The starting design is a 120-residue nanobody that sits against strands and loops of its target, a TLDc domain-containing protein from teleost fish, using all three CDR loops and part of its framework. Every structure and binding effect described here is computed, not measured.

Target sequence: MKLLPENIRVLYFATDCVEPYVEIIRVKDSKRRMSLSSSEDSEAEEPEYQEEGEDSLPVLGDHSQLLDDHHLEPLAAHMPPRTQGYPWQLVYSTAIHGSSLKTLYRNMAGLDSPVLLVIKDIHKKVFGAFCSDPFRVSKYCYGTGETFLFSFNPDFQAYRWSGENSYFVSGNLESLQIGGGDGGFALWLDADLYHGASFSCPTFHNAPLSSQEDFIVQDLEVWTVQN

Starting binder sequence: QVQLVESGGALVQPGGSLRLSCAASGRGIRILSRRWYRQAPGKEREWVAYIRTSNGETLYEDSVKGRFTISRDDARNTVYLQMNSLKPEDTAVYYCAALILVNGIPGTYWGQGTQVTVSS

In silico complex, binder last:
Amino acid sequence: MKLLPENIRVLYFATDCVEPYVEIIRVKDSKRRMSLSSSEDSEAEEPEYQEEGEDSLPVLGDHSQLLDDHHLEPLAAHMPPRTQGYPWQLVYSTAIHGSSLKTLYRNMAGLDSPVLLVIKDIHKKVFGAFCSDPFRVSKYCYGTGETFLFSFNPDFQAYRWSGENSYFVSGNLESLQIGGGDGGFALWLDADLYHGASFSCPTFHNAPLSSQEDFIVQDLEVWTVQN
Amino acid sequence: QVQLVESGGALVQPGGSLRLSCAASGRGIRILSRRWYRQAPGKEREWVAYIRTSNGETLYEDSVKGRFTISRDDARNTVYLQMNSLKPEDTAVYYCAALILVNGIPGTYWGQGTQVTVSS
């Protein structure tokens, strides 16, 4: 069965969102920043890549309470090529901006770049998601298949899009959810960003990211990875 | 329909004690954690105490550590907040909250609040 051309994306809005429908958008070549879908036409660009591991770690433009070189190396290696070479900039931190989902959304207003969500729970486990879109309030799910989940236990584990559905991100004033399907979710955060839960879900075929089904946030940061 | 009902708020003297209760009910619910918050007049609501349903792990806000104890009675689906050595600064409306899956769908649910007043 033939897949859609790389520069076209199909957005699905599932029953876990307000009004499921299919939306087809064309991703322009000059802005096809998006995906590791550097796979077809961009094949010419893709080989530019490499896993030679000799590249330096990404530069953080701000201090992090969560990320050190142990985290940066595998995360940078798994992020789309279009994000490489740019410093990471802190957009939101519970340590700096307080624990509020409303503030998190406000700090991302106007951004057009992918974001990296990083959480440390009170048992010091680090996990999160790379999301193709900044977080926002929306009636519909959003995001693309570039979205992936990760955890450190203490070794890095990534969970990429399964292809089974497109329920990447659902944001509203009361909660932020990543992943969906079959009544499940991969990551859920409440409005105060104090508490959350993680389960397996069809979008990513992930294991639970936190050590317990529910978790308490010690620190939460959101980084943008391209400008 | 999920319902959380608090009780036990009262007027007490400084140094006194109170025990708050919060009973949870509803069909198809799975409670992952129980929490207490408080809101003093003119202030933002603040978290006070937490207990994880699966293993009983507890956590407390620094200003109440050693004075407040969260506990539960799983048979009655009830969580308690034992408050000792009360201070005027503890005066607030106390809310219980819970992270609940209703048929697998997560949400935070709140009680109506119960008033605690600490004054001489």

Residues are numbered sequentially along each chain, not by an antibody scheme. In CDR1, Arg30 and Arg35 form salt bridges with target Glu213 and Asp190, respectively, and Leu32 rests on target Phe199. In CDR2, Tyr50 and Arg52 converge on target Asp214, while Glu57 and Leu59 meet target His123 and Ile122. CDR3 lays Leu99, Leu101 and Pro106 across the target's aromatic Phe185, Trp188 and Phe199. Framework Trp47 leans on target Tyr194.

The first candidate is Glu57→Asn, replacing a CDR2 glutamate that hydrogen-bonds to target His123. The swap is predicted to be very harmful. The binder can no longer be placed reliably, so there are no new contacts to interpret. Asparagine is shorter and uncharged, and may be a poor partner for the histidine.

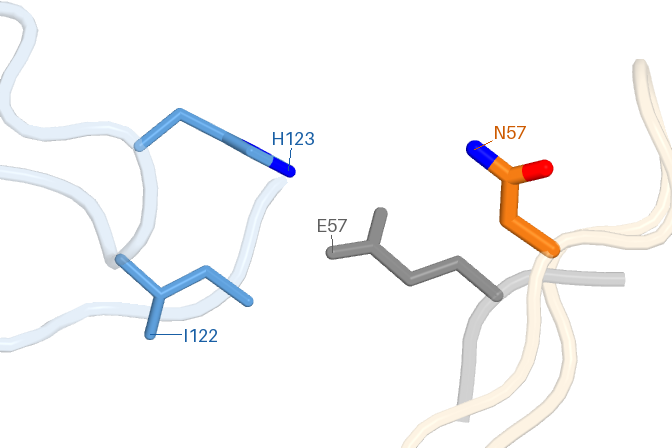
Glu57→Asn near target Ile122 and His123, with the old side chain gray, the new one orange and target residues blue. Throughout, dashed lines are the polar contacts of just the one model drawn; the description keeps to bonds found in a majority of the models.

Arg52→Tyr changes the CDR2 arginine that lies against target Gln212 and holds Asp214 through both a salt bridge and a backbone hydrogen bond. Predicted binding is weaker. Tyrosine still touches both residues and hydrogen-bonds to target His123, while binder Glu57 gains a bond to Gln212. These additions apparently cannot replace a positive charge paired with Asp214.

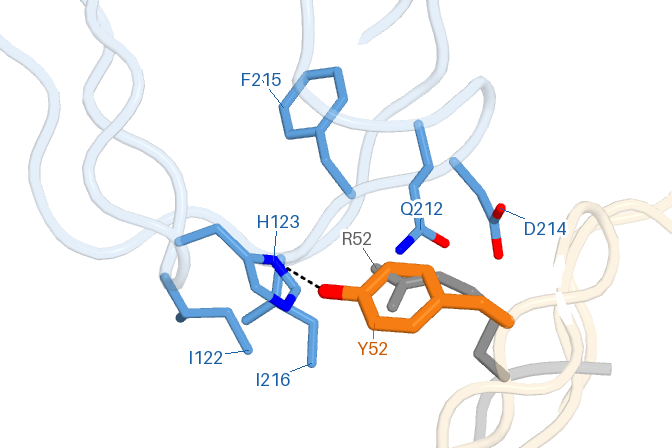
Arg52→Tyr among target residues including His123, Gln212 and Asp214.

Also in CDR2, Ser54→Glu lengthens a side chain that only grazes target Gln212. This is computed to be unfavorable. Glutamate settles against Gln212, and binder Ser33 and Arg52 gain hydrogen bonds to target Asp214 and Gln212, respectively. The contacts do not explain the loss, though added negative charge near target Glu213 could be responsible.

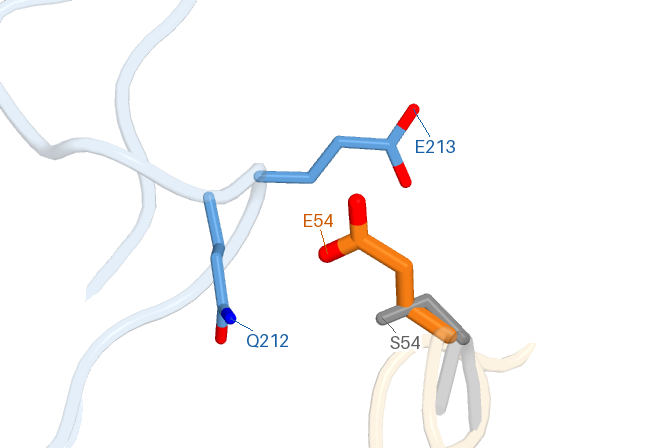
Ser54→Glu beside target Gln212 and Glu213, with the old binder laid onto the new pose.

Arg35→Tyr replaces the CDR1 residue that pairs with target Asp190 and both touches and hydrogen-bonds to His195. The swap is predicted to strengthen binding, and this candidate becomes the running best. Tyrosine lies against target His195 and Ile216, framework Tyr37 now touches and hydrogen-bonds to His195, and binder Ser33 bonds to Asp214. Binder Trp47, Tyr50 and Leu101 each give up some packing. Arginine may fit this spot awkwardly enough to outweigh its salt bridge.

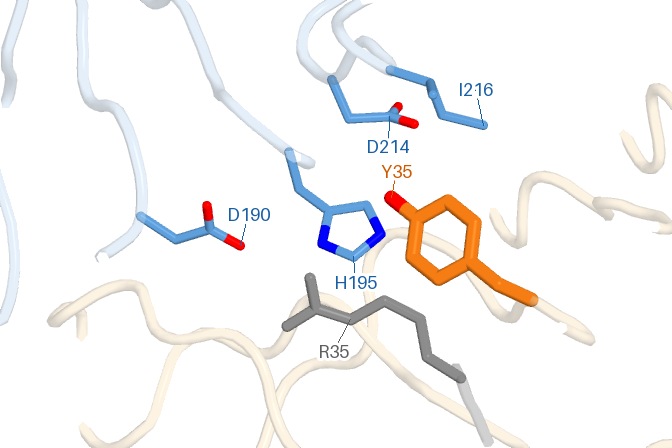
Arg35→Tyr with target Asp190, His195, Asp214 and Ile216.

The next candidate is Tyr35→Asn/Thr108→Leu. Tyr35 rests on target His195 and Ile216, while Thr108, in CDR3, touches and hydrogen-bonds to target Asp190 and His195. The pair is predicted to be helpful, and both swaps enter the running best. Asn35 hydrogen-bonds to His195, and Leu108 lies against the same ring. Binder Trp47 regains target Tyr194 and Ser54 bonds to target Gln212, although Ser33 loses its bond to Asp214. His195 may be well served by one compact polar partner and one nonpolar partner, but this comparison cannot divide the credit.

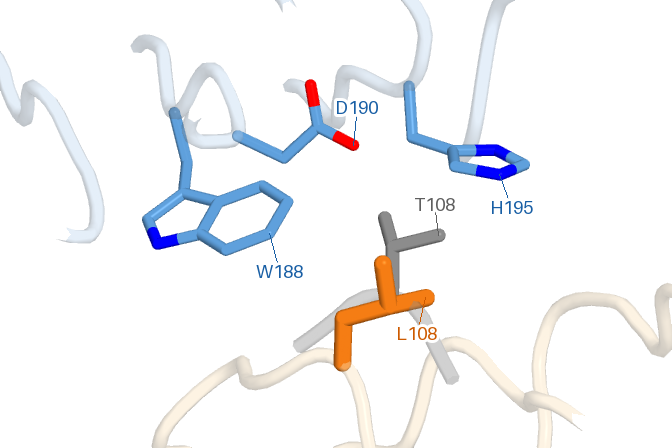
Thr108→Leu with target Trp188, Asp190 and His195.

Asn35→Arg/Gly104→Asn alters the asparagine bonded to target His195 and a CDR3 glycine that brushes target Gly183 and Phe185. Predicted binding is much weaker. Arg35 keeps a bond to His195 and forms salt bridges with target Asp190 and Asp214, and Asn104 meets Gly183. However, the binder shifts, Leu108 leaves His195, and Ser54 loses its bond to Gln212. The long arginine may displace the leucine, though this candidate alone cannot assign blame to either swap.

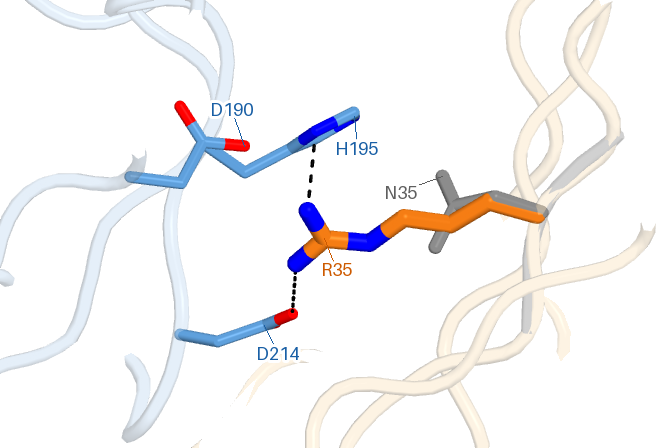
Asn35→Arg near target Asp190, His195 and Asp214, with the old binder laid onto the new pose.

Leu108→Thr returns the leucine lying on target His195 to its starting identity, with Asn35 still in place. This is expected to hurt. Threonine recovers its hydrogen bonds to Asp190 and His195, but the binder moves: Arg52 loses its backbone bond to target Asp214, Ser54 releases Gln212, and Trp47 leaves Tyr194 to other framework residues. The reversal isolates a contribution from Leu108, whose nonpolar bulk probably supports a better overall seating than threonine's local bonds do.

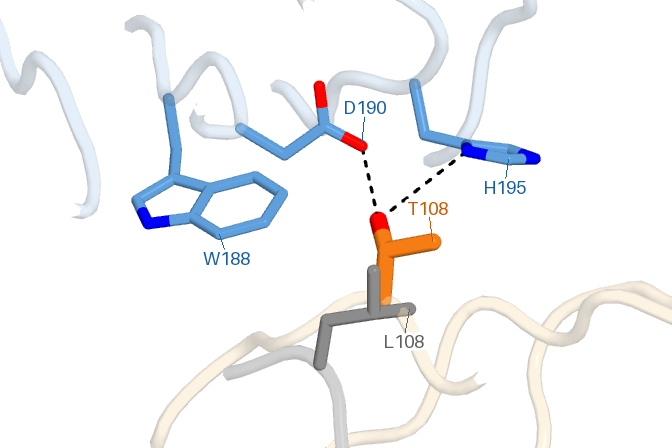
Leu108→Thr with target Trp188, Asp190 and His195.

Tyr50→Gln replaces a CDR2 tyrosine that hydrogen-bonds to target Asp214 and rests on Ile216. The swap is computed to be strongly unfavorable. Glutamine scarcely reaches Asp214, the binder changes position, and its Leu59 also loses contact with Ile216. The rigid ring likely does two jobs that a flexible amide cannot, covering nonpolar surface while aiming a hydroxyl at the aspartate.

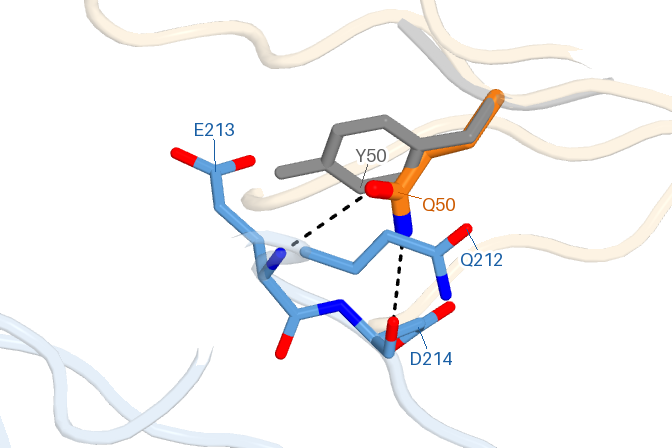
Tyr50→Gln near target Gln212, Glu213 and Asp214, with the old binder laid onto the new pose.

Glu57→Thr revisits the glutamate bonded to target His123. It is predicted to weaken binding. Threonine makes no consistent contact with the target. Both replacements at this position are shorter and neutral, which suggests that glutamate's reach, its charge or both matter.

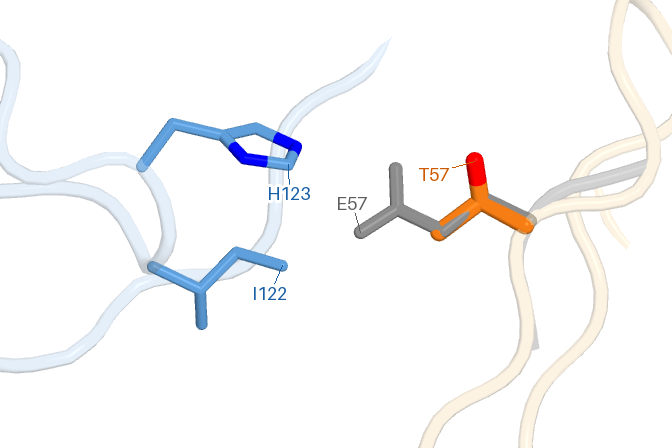
Glu57→Thr beside target Ile122 and His123.

Leu32→Tyr/Leu108→Ile changes two leucines, the first in CDR1 against target Phe199 and Asp214, the second in CDR3 against His195. The combination is expected to hurt badly. No dependable arrangement of the complex emerges, so contacts offer no explanation. Tyrosine may be too large, or isoleucine's branch near the backbone may spoil the fit, and the two effects cannot be separated.

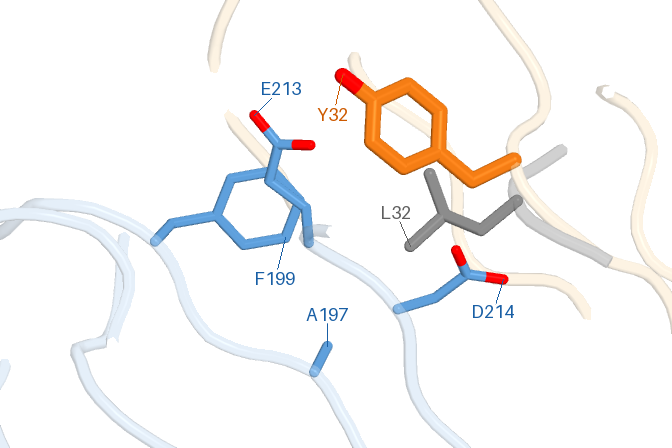
Leu32→Tyr with target Ala197, Phe199, Glu213 and Asp214.

Gly104→Asn now comes alone, at the CDR3 glycine that skims target Gly183 and Phe185. It is predicted to be harmless but brings no clear gain, so the running best keeps glycine. Asparagine rests on Gly183 without changing other contacts. This points to Arg35 as the likely source of trouble in Asn35→Arg/Gly104→Asn.

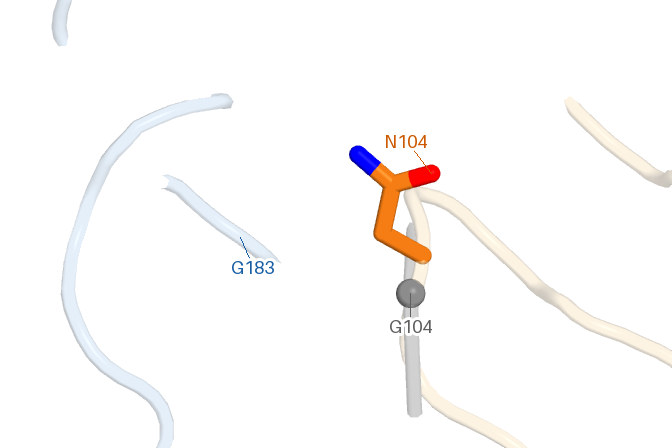
Gly104→Asn beside target Gly183, with the old binder laid onto the new pose.

Gly107→Glu puts a charged side chain on another CDR3 glycine, one in faint contact with target Trp188. The swap is predicted to weaken binding greatly. Glutamate finds no lasting partner, and the binder shifts. Its Trp47 and Tyr50 gain packing, but Leu101 loses target Phe185 and Ser54 loses its bond to Gln212. The loop may need glycine's small size or flexibility, or an unpaired charge may be costly beside the aromatic patch.

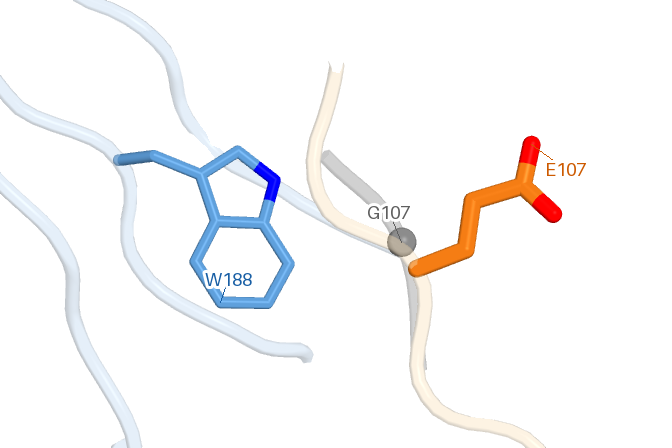
Gly107→Glu beside target Trp188.

Gly104→Ser places a small polar side chain where glycine lightly meets target Gly183 and Phe185. Predicted binding is essentially unchanged, and the swap is not carried forward. Like asparagine, serine sits against Gly183, so this position seems to have room for a modest side chain without rewarding it.

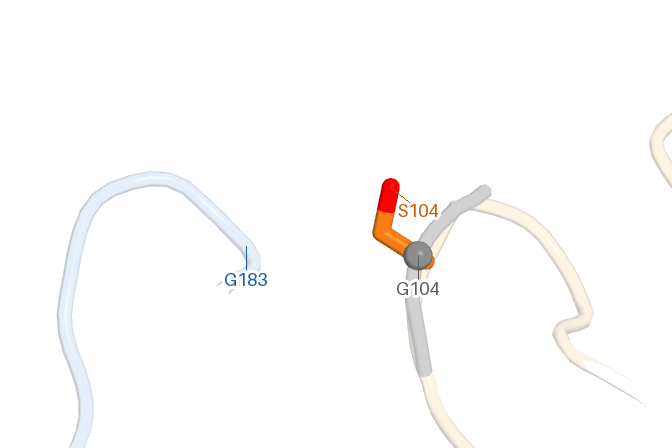
Gly104→Ser beside target Gly183.

Ser33→Asn/Asn35→Arg changes two CDR1 residues: a serine that hardly contacts target His195 and Asp214, and the asparagine bonded to His195. The pair is predicted to be very harmful. Asn33 hydrogen-bonds to Asp214, and Arg35 touches and bonds to His195, but binder Leu108 again loses that histidine. Asn33 is never tested alone, yet the same loss in both candidates that restore Arg35 suggests that arginine competes with leucine for His195.

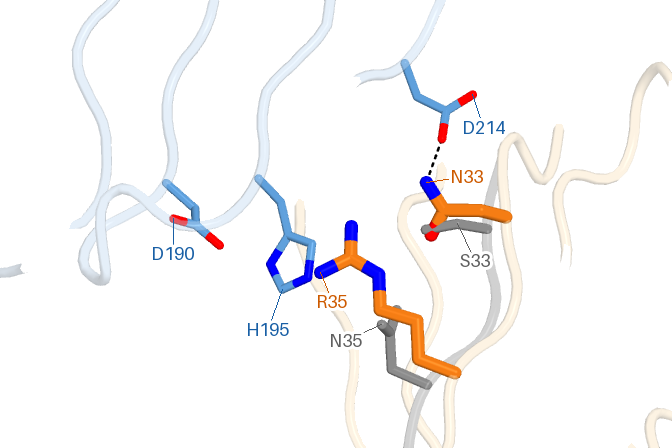
Ser33→Asn/Asn35→Arg with target Asp190, His195 and Asp214.

The best design overall is therefore the starting nanobody with Arg35→Asn/Thr108→Leu. Its predicted binding is much stronger than at the start, and its interface is modelled with confidence.

Final binder sequence: QVQLVESGGALVQPGGSLRLSCAASGRGIRILSRNWYRQAPGKEREWVAYIRTSNGETLYEDSVKGRFTISRDDARNTVYLQMNSLKPEDTAVYYCAALILVNGIPGLYWGQGTQVTVSS

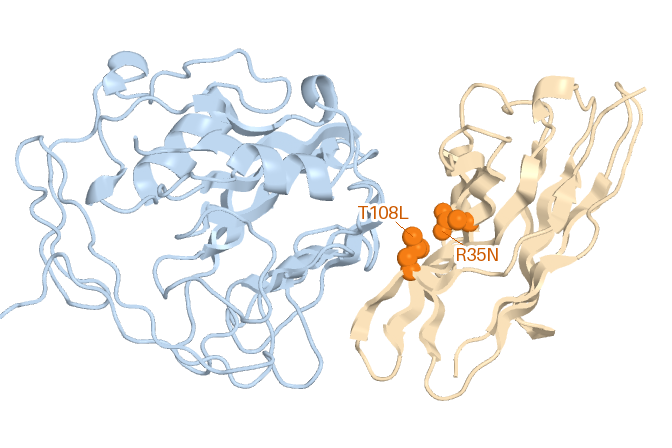
The final complex, with the target pale blue, the binder pale orange and the side chains from Arg35→Asn/Thr108→Leu as orange spheres.

Against this target, the predictions favor a binder that surrounds His195 with neutral partners: hydrogen bonds from Asn35 and Tyr37, and nonpolar contact from Leu108. At target Asp214 they favor the positive charge of Arg52 and the ring-mounted hydroxyl of Tyr50, and at target His123 the long, acidic Glu57. The best design also keeps nonpolar Leu32, Trp47, Leu99, Leu101 and Pro106 on the target's aromatic residues, and Arg30 opposite Glu213, although no candidate tests these individually.

Binder position 104 tolerates small polar residues. The predictions disfavor arginine at 35, glutamate at 54 or 107, shorter neutral residues at 57, and Tyr32 combined with Ile108. An added salt bridge or hydrogen bond is not expected to help when it comes at the cost of the surrounding fit.